# Mutating an antibody Fv against MOCS2A

The surface this antibody covers on MOCS2A from Neoheterodontei combines hydrophobic side chains on strands, an acidic loop containing a tyrosine, a basic patch and the C-terminal tail. All structures here are predicted, and every outcome comes from comparing computed interfaces rather than from measurement.

Target sequence: MGELVKITVLFFAKSRELVGNKSSELEVKSDVRPTDLLQSIISKHNSLQILSGSLLLSINEDYVDINSEEIVSLKSGDTVAVIPPISGG

Starting Fv: VH: QVQLVQSGSEVKKPGASVKVSCKASGYKFSGRIVSWVRQAPGQGLEWMGWILPIVGSTKYGNNLQGRVTVTTDTSTATAYMEVRSLTSDDTAVYYCARDNFPLSPTGPDVWGQGTLVTVSS VL: DVVMTQSPLSLPVTLGQPASISCRSSQSLLDDDGDDLLNWFQQRPGQSPRRLIYKLSNRDSGVPDRFSGSGSGTTFTLKISRVEAEDVGIYYCMQAHDYRLTFGQGTKVEIK

Here is the predicted structure of the unmutated complex.
Amino acid sequence: MGELVKITVLFFAKSRELVGNKSSELEVKSDVRPTDLLQSIISKHNSLQILSGSLLLSINEDYVDINSEEIVSLKSGDTVAVIPPISGG
Amino acid sequence: QVQLVQSGSEVKKPGASVKVSCKASGYKFSGRIVSWVRQAPGQGLEWMGWILPIVGSTKYGNNLQGRVTVTTDTSTATAYMEVRSLTSDDTAVYYCARDNFPLSPTGPDVWGQGTLVTVSS
Amino acid sequence: DVVMTQSPLSLPVTLGQPASISCRSSQSLLDDDGDDLLNWFQQRPGQSPRRLIYKLSNRDSGVPDRFSGSGSGTTFTLKISRVEAEDVGIYYCMQAHDYRLTFGQGTKVEIK
Repeated sequence: MGELVKITVLFFAKSRELVGNKSSELEVKSDVRPTDLLQSIISKHNSLQILSGSLLLSINEDYVDINSEEIVSLKSGDTVAVIPPISGG
Repeated sequence: QVQLVQSGSEVKKPGASVKVSCKASGYKFSGRIVSWVRQAPGQGLEWMGWILPIVGSTKYGNNLQGRVTVTTDTSTATAYMEVRSLTSDDTAVYYCARDNFPLSPTGPDVWGQGTLVTVSS
Repeated sequence: DVVMTQSPLSLPVTLGQPASISCRSSQSLLDDDGDDLLNWFQQRPGQSPRRLIYKLSNRDSGVPDRFSGSGSGTTFTLKISRVEAEDVGIYYCMQAHDYRLTFGQGTKVEIK
């Protein structure tokens, strides 16, 4: 279904610094590609554009592949996290 | 039920390498970090590194001097940890454990049974 | 590097009596949400570690309520209100908020 649901978006590290808040609420379609979900978040929080292409998403604590064509199903109350790259050595 | 099952014990000579496997079941393997922790006999826990399988990102402990490589095979839901150039100081039980930095900074919640690696001349 | 220091390293206890384990961090473990990111693990003899307490005071699933965690600043405490025979083992504090896991040295609890 393509109905709208209300999600909580969490920001971490550099993404929290750029947005200026630890969280935000967003209405999105319940069935969405990960890349479209990220774009909706960036559209609301334009300061994140500087990190575009390097951000990770998680949905309810599970990381998702931004480039997946697989539709994810969201429901009201779901938590989506926007995470800067966590690579290192 | 969430489970991590590790490969069996190994005996190695100094200078050799060892690769321990960790097969996951009961959760979305690609979406969670796998951490590796070792414990020398009679000693405490030492974190070795982690991998996030979905993107292949890794981080390693400072004391391992580039000798450790962690990898995954998402098609078999298996994580691997390799230690090269073994010495007797690498004798330990090696654990894999499920983790989820930075989203859940609560540490590993599910642990494998451990794999004893003995390095002796 | 964050250093985690436990005391005592060996804790002989009497069944039915309380026990207390201390952990000190070399720096604050508060995250941006005000949570202390201090966790406790139990390792029974011959077994893998098990998470007991996360974020200072939250008991993990299946952990008896005789276990409690507390602390402030850089000093943290794990308490067992009434020690049982199954509580024998090694207890570790651990921090994880900086993408690196750091464990204390462990405290061996045994029945005297």

Numbering runs sequentially along each chain, not by an antibody scheme. Binder residues are marked VH or VL. Each trial modifies the template, meaning the best design so far, and is judged against it.

## Trial 1: VH leucine 52 to arginine and leucine 103 to proline

The calculation strongly disfavors this pair. In the template both leucines touch target Tyr63, and VH Leu103 also lies against target Phe12, Ser58, Glu61 and Ile83. The variant cannot be placed reliably. Adding a charge and constraining the CDR-H3 backbone could each spoil that packing, but their effects are not separated.

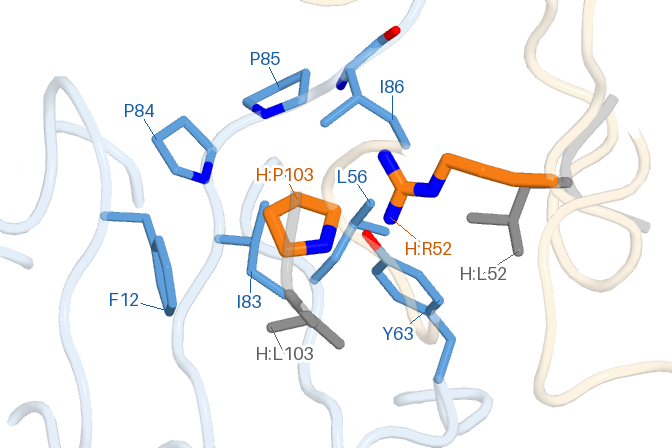
VH leucine 52 to arginine and leucine 103 to proline, overlaid on the template's pose, with old side chains gray, new ones orange, and target residues including Phe12, Tyr63 and Ile83 blue. Only one of the repeated predictions is pictured each time, with dashes for its possible hydrogen bonds; the description keeps to bonds found in a majority of the models.

## Trial 2: VH proline 102 to asparagine

Asparagine is disfavored. VH Pro102 rests against target Ile83, whereas the variant has no dependable docked position. A flexible, polar residue probably sacrifices both the nonpolar contact and the loop shape that proline supports.

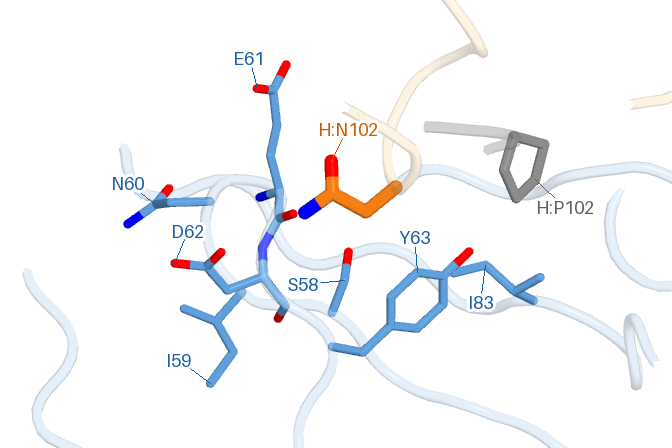
VH proline 102 to asparagine, overlaid on the template's pose near target Glu61, Tyr63 and Ile83.

## Trial 3: VH isoleucine 33 to phenylalanine

The calculation favors this mutation, and it enters the template. The isoleucine in CDR-H1 only grazes target Ile86, while phenylalanine packs against both Ile86 and Tyr63. The larger ring seems to fill the space between these two hydrophobic side chains. VH Arg32 also gains contact with target Glu61.

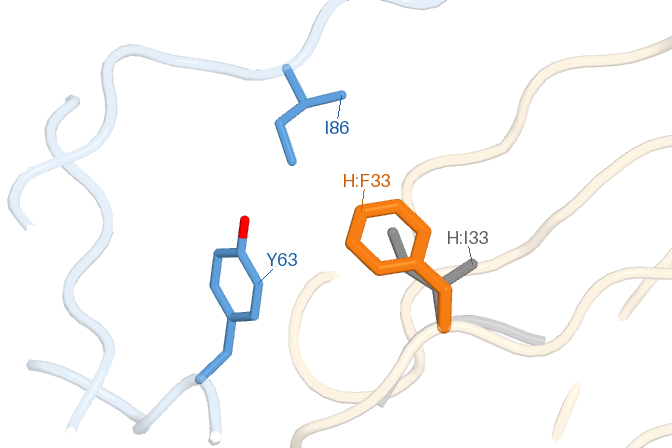
VH isoleucine 33 to phenylalanine, with target Tyr63 and Ile86.

## Trial 4: VH valine 55 to tryptophan and VL tyrosine 99 to methionine

Together these are disfavored. Tryptophan turns a marginal contact with target Leu56 into packing against Leu56 and Ile66, and methionine keeps the tyrosine's contact with target Ile86. The contacts do not explain the decline, and either mutation could be responsible.

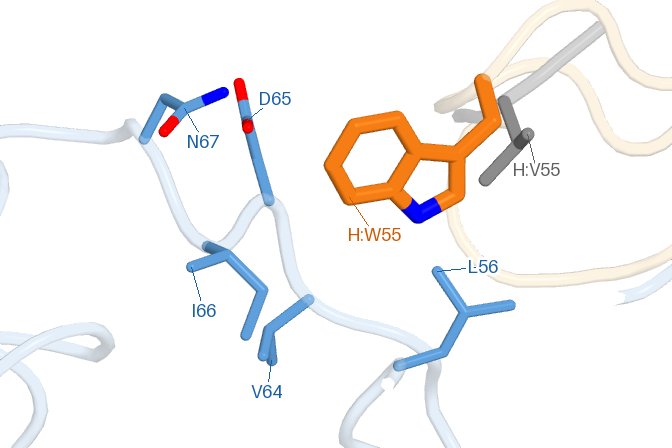
VH valine 55 to tryptophan, with target residues including Leu56 and Ile66.

## Trial 5: VH leucine 52 to glutamate and asparagine 100 to histidine

The template is favored over this variant. Glutamate touches target Leu56 in place of Tyr63, and histidine loses the asparagine's faint contact with target Glu61. VH Arg32 also leaves Glu61, although VL Asp32 gains a salt bridge to target Arg16. A carboxylate in hydrophobic surroundings is a plausible cost, though it is not tested alone.

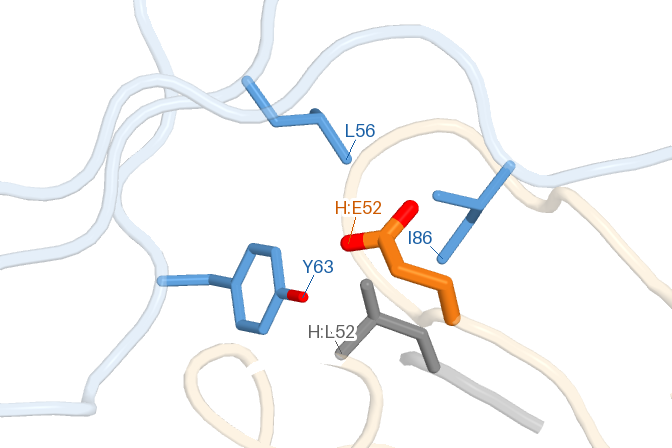
VH leucine 52 to glutamate, with target Leu56, Tyr63 and Ile86.

## Trial 6: VH isoleucine 54 to valine

Valine is favored and carried forward. Both side chains sit against target Tyr63, Val64 and Asp65, so the contacts offer no clear reason. Perhaps one less carbon lets CDR-H2 fit more easily against this loop.

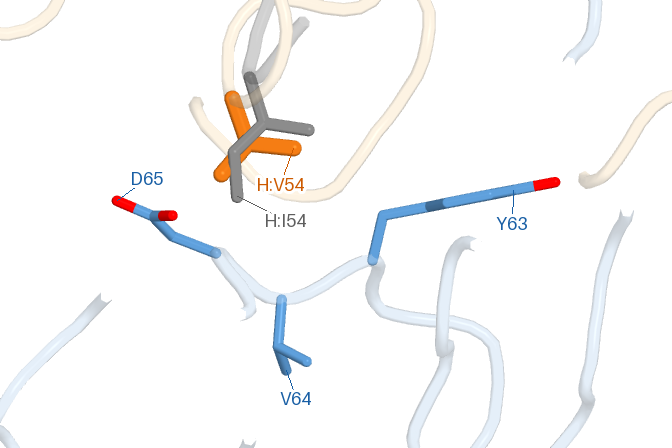
VH isoleucine 54 to valine, with target Tyr63, Val64 and Asp65.

## Trial 7: VH phenylalanine 33 to histidine and phenylalanine 101 to glycine

This combination is disfavored by the calculation. Histidine keeps contact with target Tyr63 but gives up Ile86, and glycine loses a light touch on Tyr63. VH Trp50 also loses target Ile86, while VH Lys59 picks up target Gly88. Reduced hydrophobic cover over Ile86 may be the problem, as may a more flexible CDR-H3.

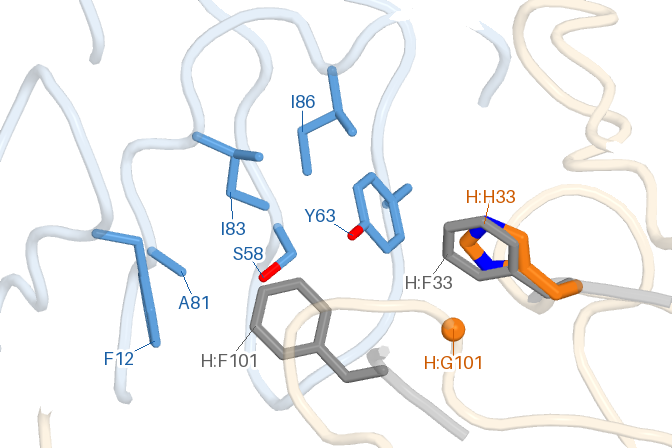
VH phenylalanine 33 to histidine and phenylalanine 101 to glycine, with target residues including Tyr63, Ile83 and Ile86.

## Trial 8: VL leucine 30 to valine and tyrosine 99 to proline

The calculation disfavors the double mutation. VL position 30 has no consistent target contact with either side chain, while proline in CDR-L3 loses the tyrosine's packing against target Ile86. That loss is the more visible explanation, though an indirect effect of valine remains possible.

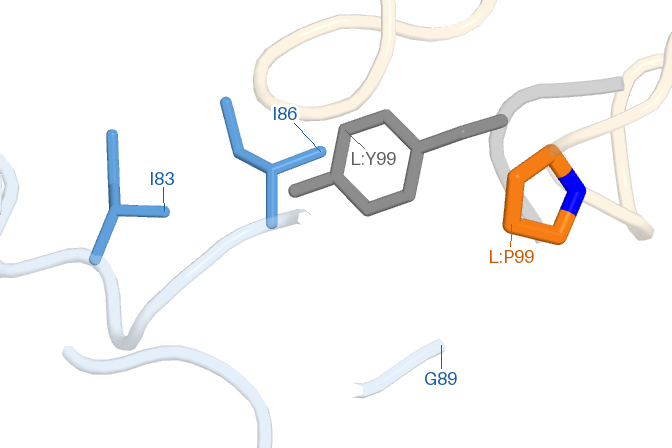
VL tyrosine 99 to proline, with target Ile83, Ile86 and Gly89.

## Trial 9: VL tyrosine 99 to isoleucine

Isoleucine is disfavored as a single mutation. It merely brushes target Ile86 and Ser87, where tyrosine lies firmly against Ile86. Hydrophobicity alone appears insufficient here, and the ring's reach or flat face probably matters.

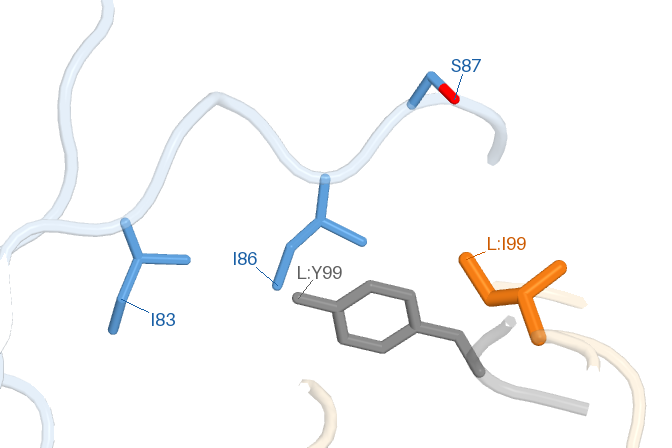
VL tyrosine 99 to isoleucine, with target Ile83, Ile86 and Ser87.

## Trial 10: VH tryptophan 50 to tyrosine and VL tyrosine 99 to threonine

This pair comes out disfavored. Both original rings press against target Ile86, but the new VH tyrosine scarcely reaches it and the threonine makes no lasting contact. VH Pro102 gains contact with target Ile86, and VH Leu103 with target Tyr63, apparently without making up for the smaller side chains.

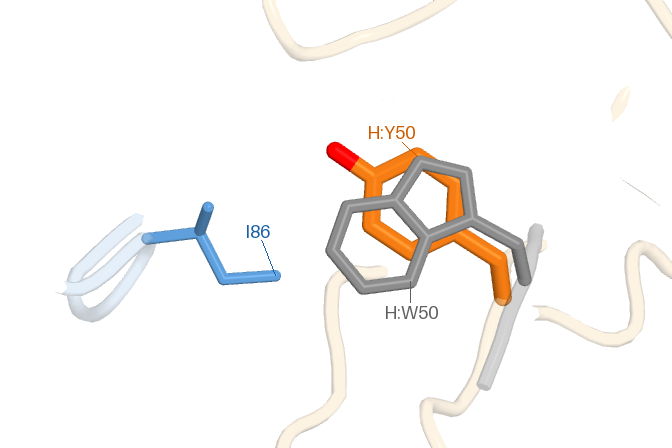
VH tryptophan 50 to tyrosine, with target Ile86.

## Trial 11: VH serine 30 to isoleucine and proline 105 to glycine

The calculation favors this pair, so both join the template. Neither original residue consistently touches the target. Afterwards isoleucine just grazes target Tyr63, and glycine still makes no regular contact.

Most changes occur elsewhere. VH Ser104 hydrogen-bonds to target Glu61, VH Lys59 bonds to the backbone of target Ser87, and VH Pro102 meets target Phe12, while VH Val54 loses target Tyr63. Glycine may let CDR-H3 settle differently, but neither mutation can be credited alone.

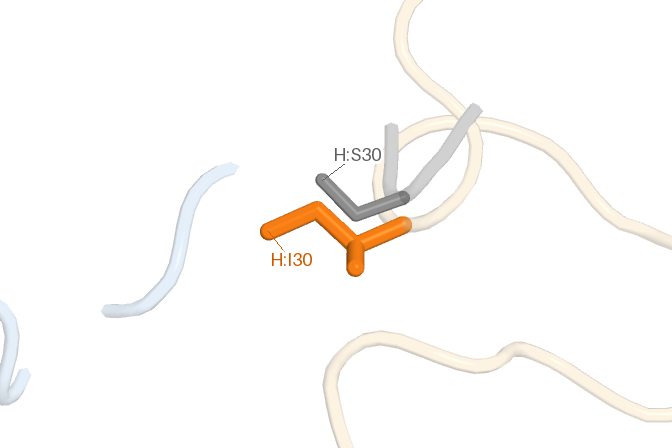
VH serine 30 to isoleucine, with no target residue near enough to be drawn.

## Trial 12: VH arginine 32 to lysine and VL aspartate 32 to glutamate

These conservative mutations are favored together, and both are kept. Lysine preserves the arginine's salt bridge with target Asp62 and hydrogen bond to the Glu61 backbone. In CDR-L1, aspartate only skims target Ala13 and Arg16. Glutamate lies against target Phe12 and Arg16, forms a salt bridge with Arg16, bonds to it through its own backbone, and hydrogen-bonds to the Ala13 backbone. The extra methylene plausibly supplies the needed reach, although lysine may also contribute.

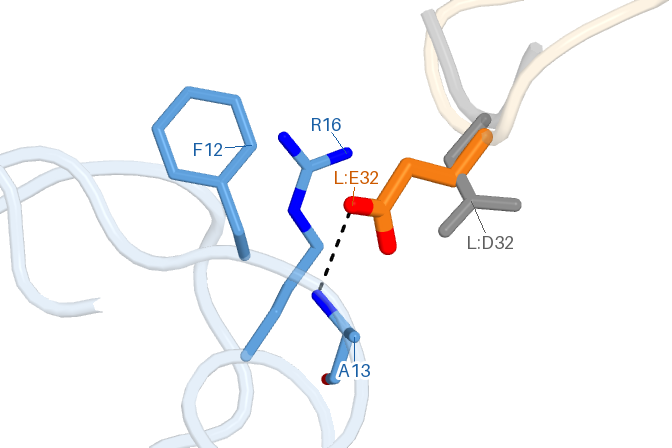
VL aspartate 32 to glutamate, with target Phe12, Ala13 and Arg16.

## Trial 13: VH valine 54 to leucine and lysine 59 to phenylalanine

This variant is heavily disfavored. Leucine adds target Tyr63 to the valine's contacts with Val64 and Asp65, and phenylalanine adds target Ser87 to the lysine's contact with Gly88. However, VH Val55 loses target Leu56, and two hydrogen bonds disappear: VH Asn100 to the target Glu61 backbone, and the VH Phe101 backbone to target Tyr63. Extra bulk in CDR-H2 may gain local contact by displacing the wider interface.

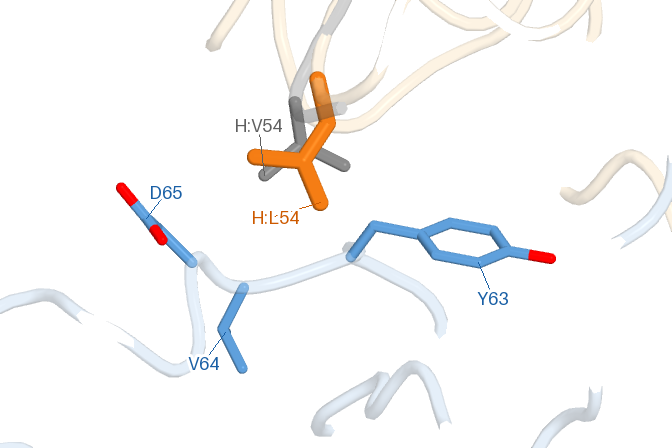
VH valine 54 to leucine, with target Tyr63, Val64 and Asp65.

## Trial 14: VH leucine 103 to aspartate

The calculation disfavors aspartate by a wide margin. Leucine nestles among target Phe12, Glu61 and Tyr63, while aspartate retains only a glancing contact with Phe12. Its neighbors suffer too: VH Phe101 and Ser104 lose their hydrogen bonds to the target, and VH Pro102 loses target Phe12. A short carboxylate is probably ill suited to a site lined by aromatic rings and another acid.

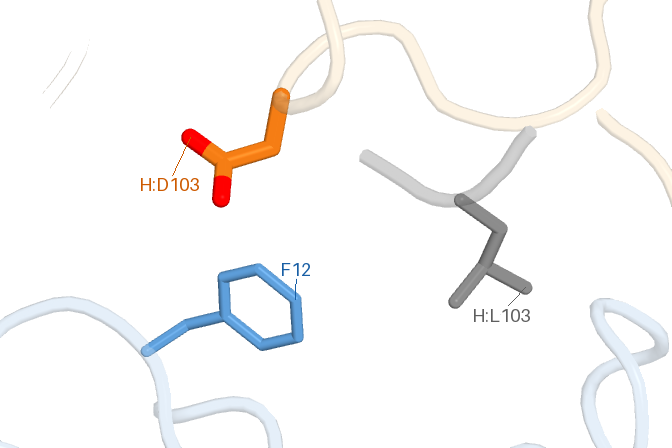
VH leucine 103 to aspartate beside target Phe12, with the template overlaid on the variant's pose.

## Trial 15: VH phenylalanine 101 to methionine

The calculation is essentially indifferent, and the template keeps phenylalanine. Both residues hydrogen-bond to target Tyr63 through their backbone, which likely explains why another large nonpolar side chain is tolerated.

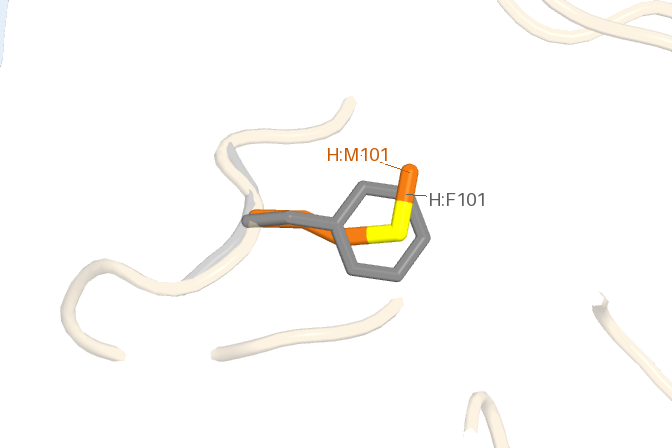
VH phenylalanine 101 to methionine, with no target residue within drawing range.

## The best design

The design from trial 12 is the overall best, and the calculation strongly favors it over the start. It carries VH Ile30, Lys32, Phe33, Val54 and Gly105, plus VL Glu32, and its interface is predicted with confidence.

Final Fv: VH: QVQLVQSGSEVKKPGASVKVSCKASGYKFIGKFVSWVRQAPGQGLEWMGWILPVVGSTKYGNNLQGRVTVTTDTSTATAYMEVRSLTSDDTAVYYCARDNFPLSGTGPDVWGQGTLVTVSS VL: DVVMTQSPLSLPVTLGQPASISCRSSQSLLDEDGDDLLNWFQQRPGQSPRRLIYKLSNRDSGVPDRFSGSGSGTTFTLKISRVEAEDVGIYYCMQAHDYRLTFGQGTKVEIK

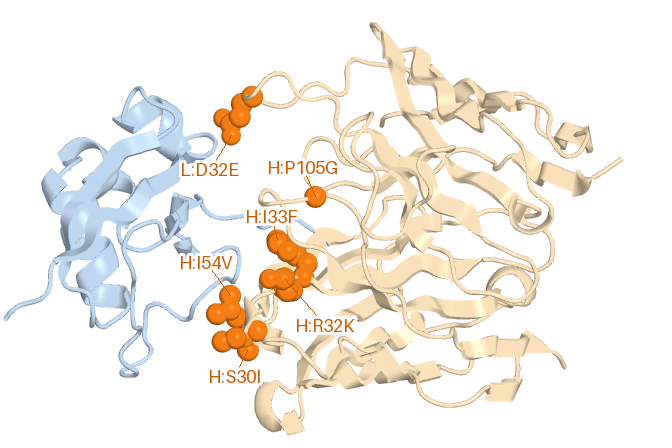
The whole final complex, with the target pale blue, the binder pale orange and side chains that differ from the start as orange spheres.

## What this target wants from a binder

The predictions favor a hydrophobic center. VH Pro102 and Leu103 between them cover target Phe12, Tyr63 and Ile83, VH Leu52 meets Tyr63, and the rings of VH Phe33, VH Trp50 and VL Tyr99 surround target Ile86. Around this center, the favored design matches charges, with VH Lys32 at target Asp62 and VL Glu32 and Asp33 at target Arg16. CDR-H3 adds hydrogen bonds to target Glu61 and Tyr63.

The calculation prefers a compact valine at VH position 54 and accepts either phenylalanine or methionine at VH position 101. It disfavors polar replacements at VH positions 102 and 103, and every tested variant that removes the ring of VL Tyr99. Charge at VH position 52 and extra bulk in CDR-H2 also look worth avoiding, though that evidence comes mostly from paired mutations.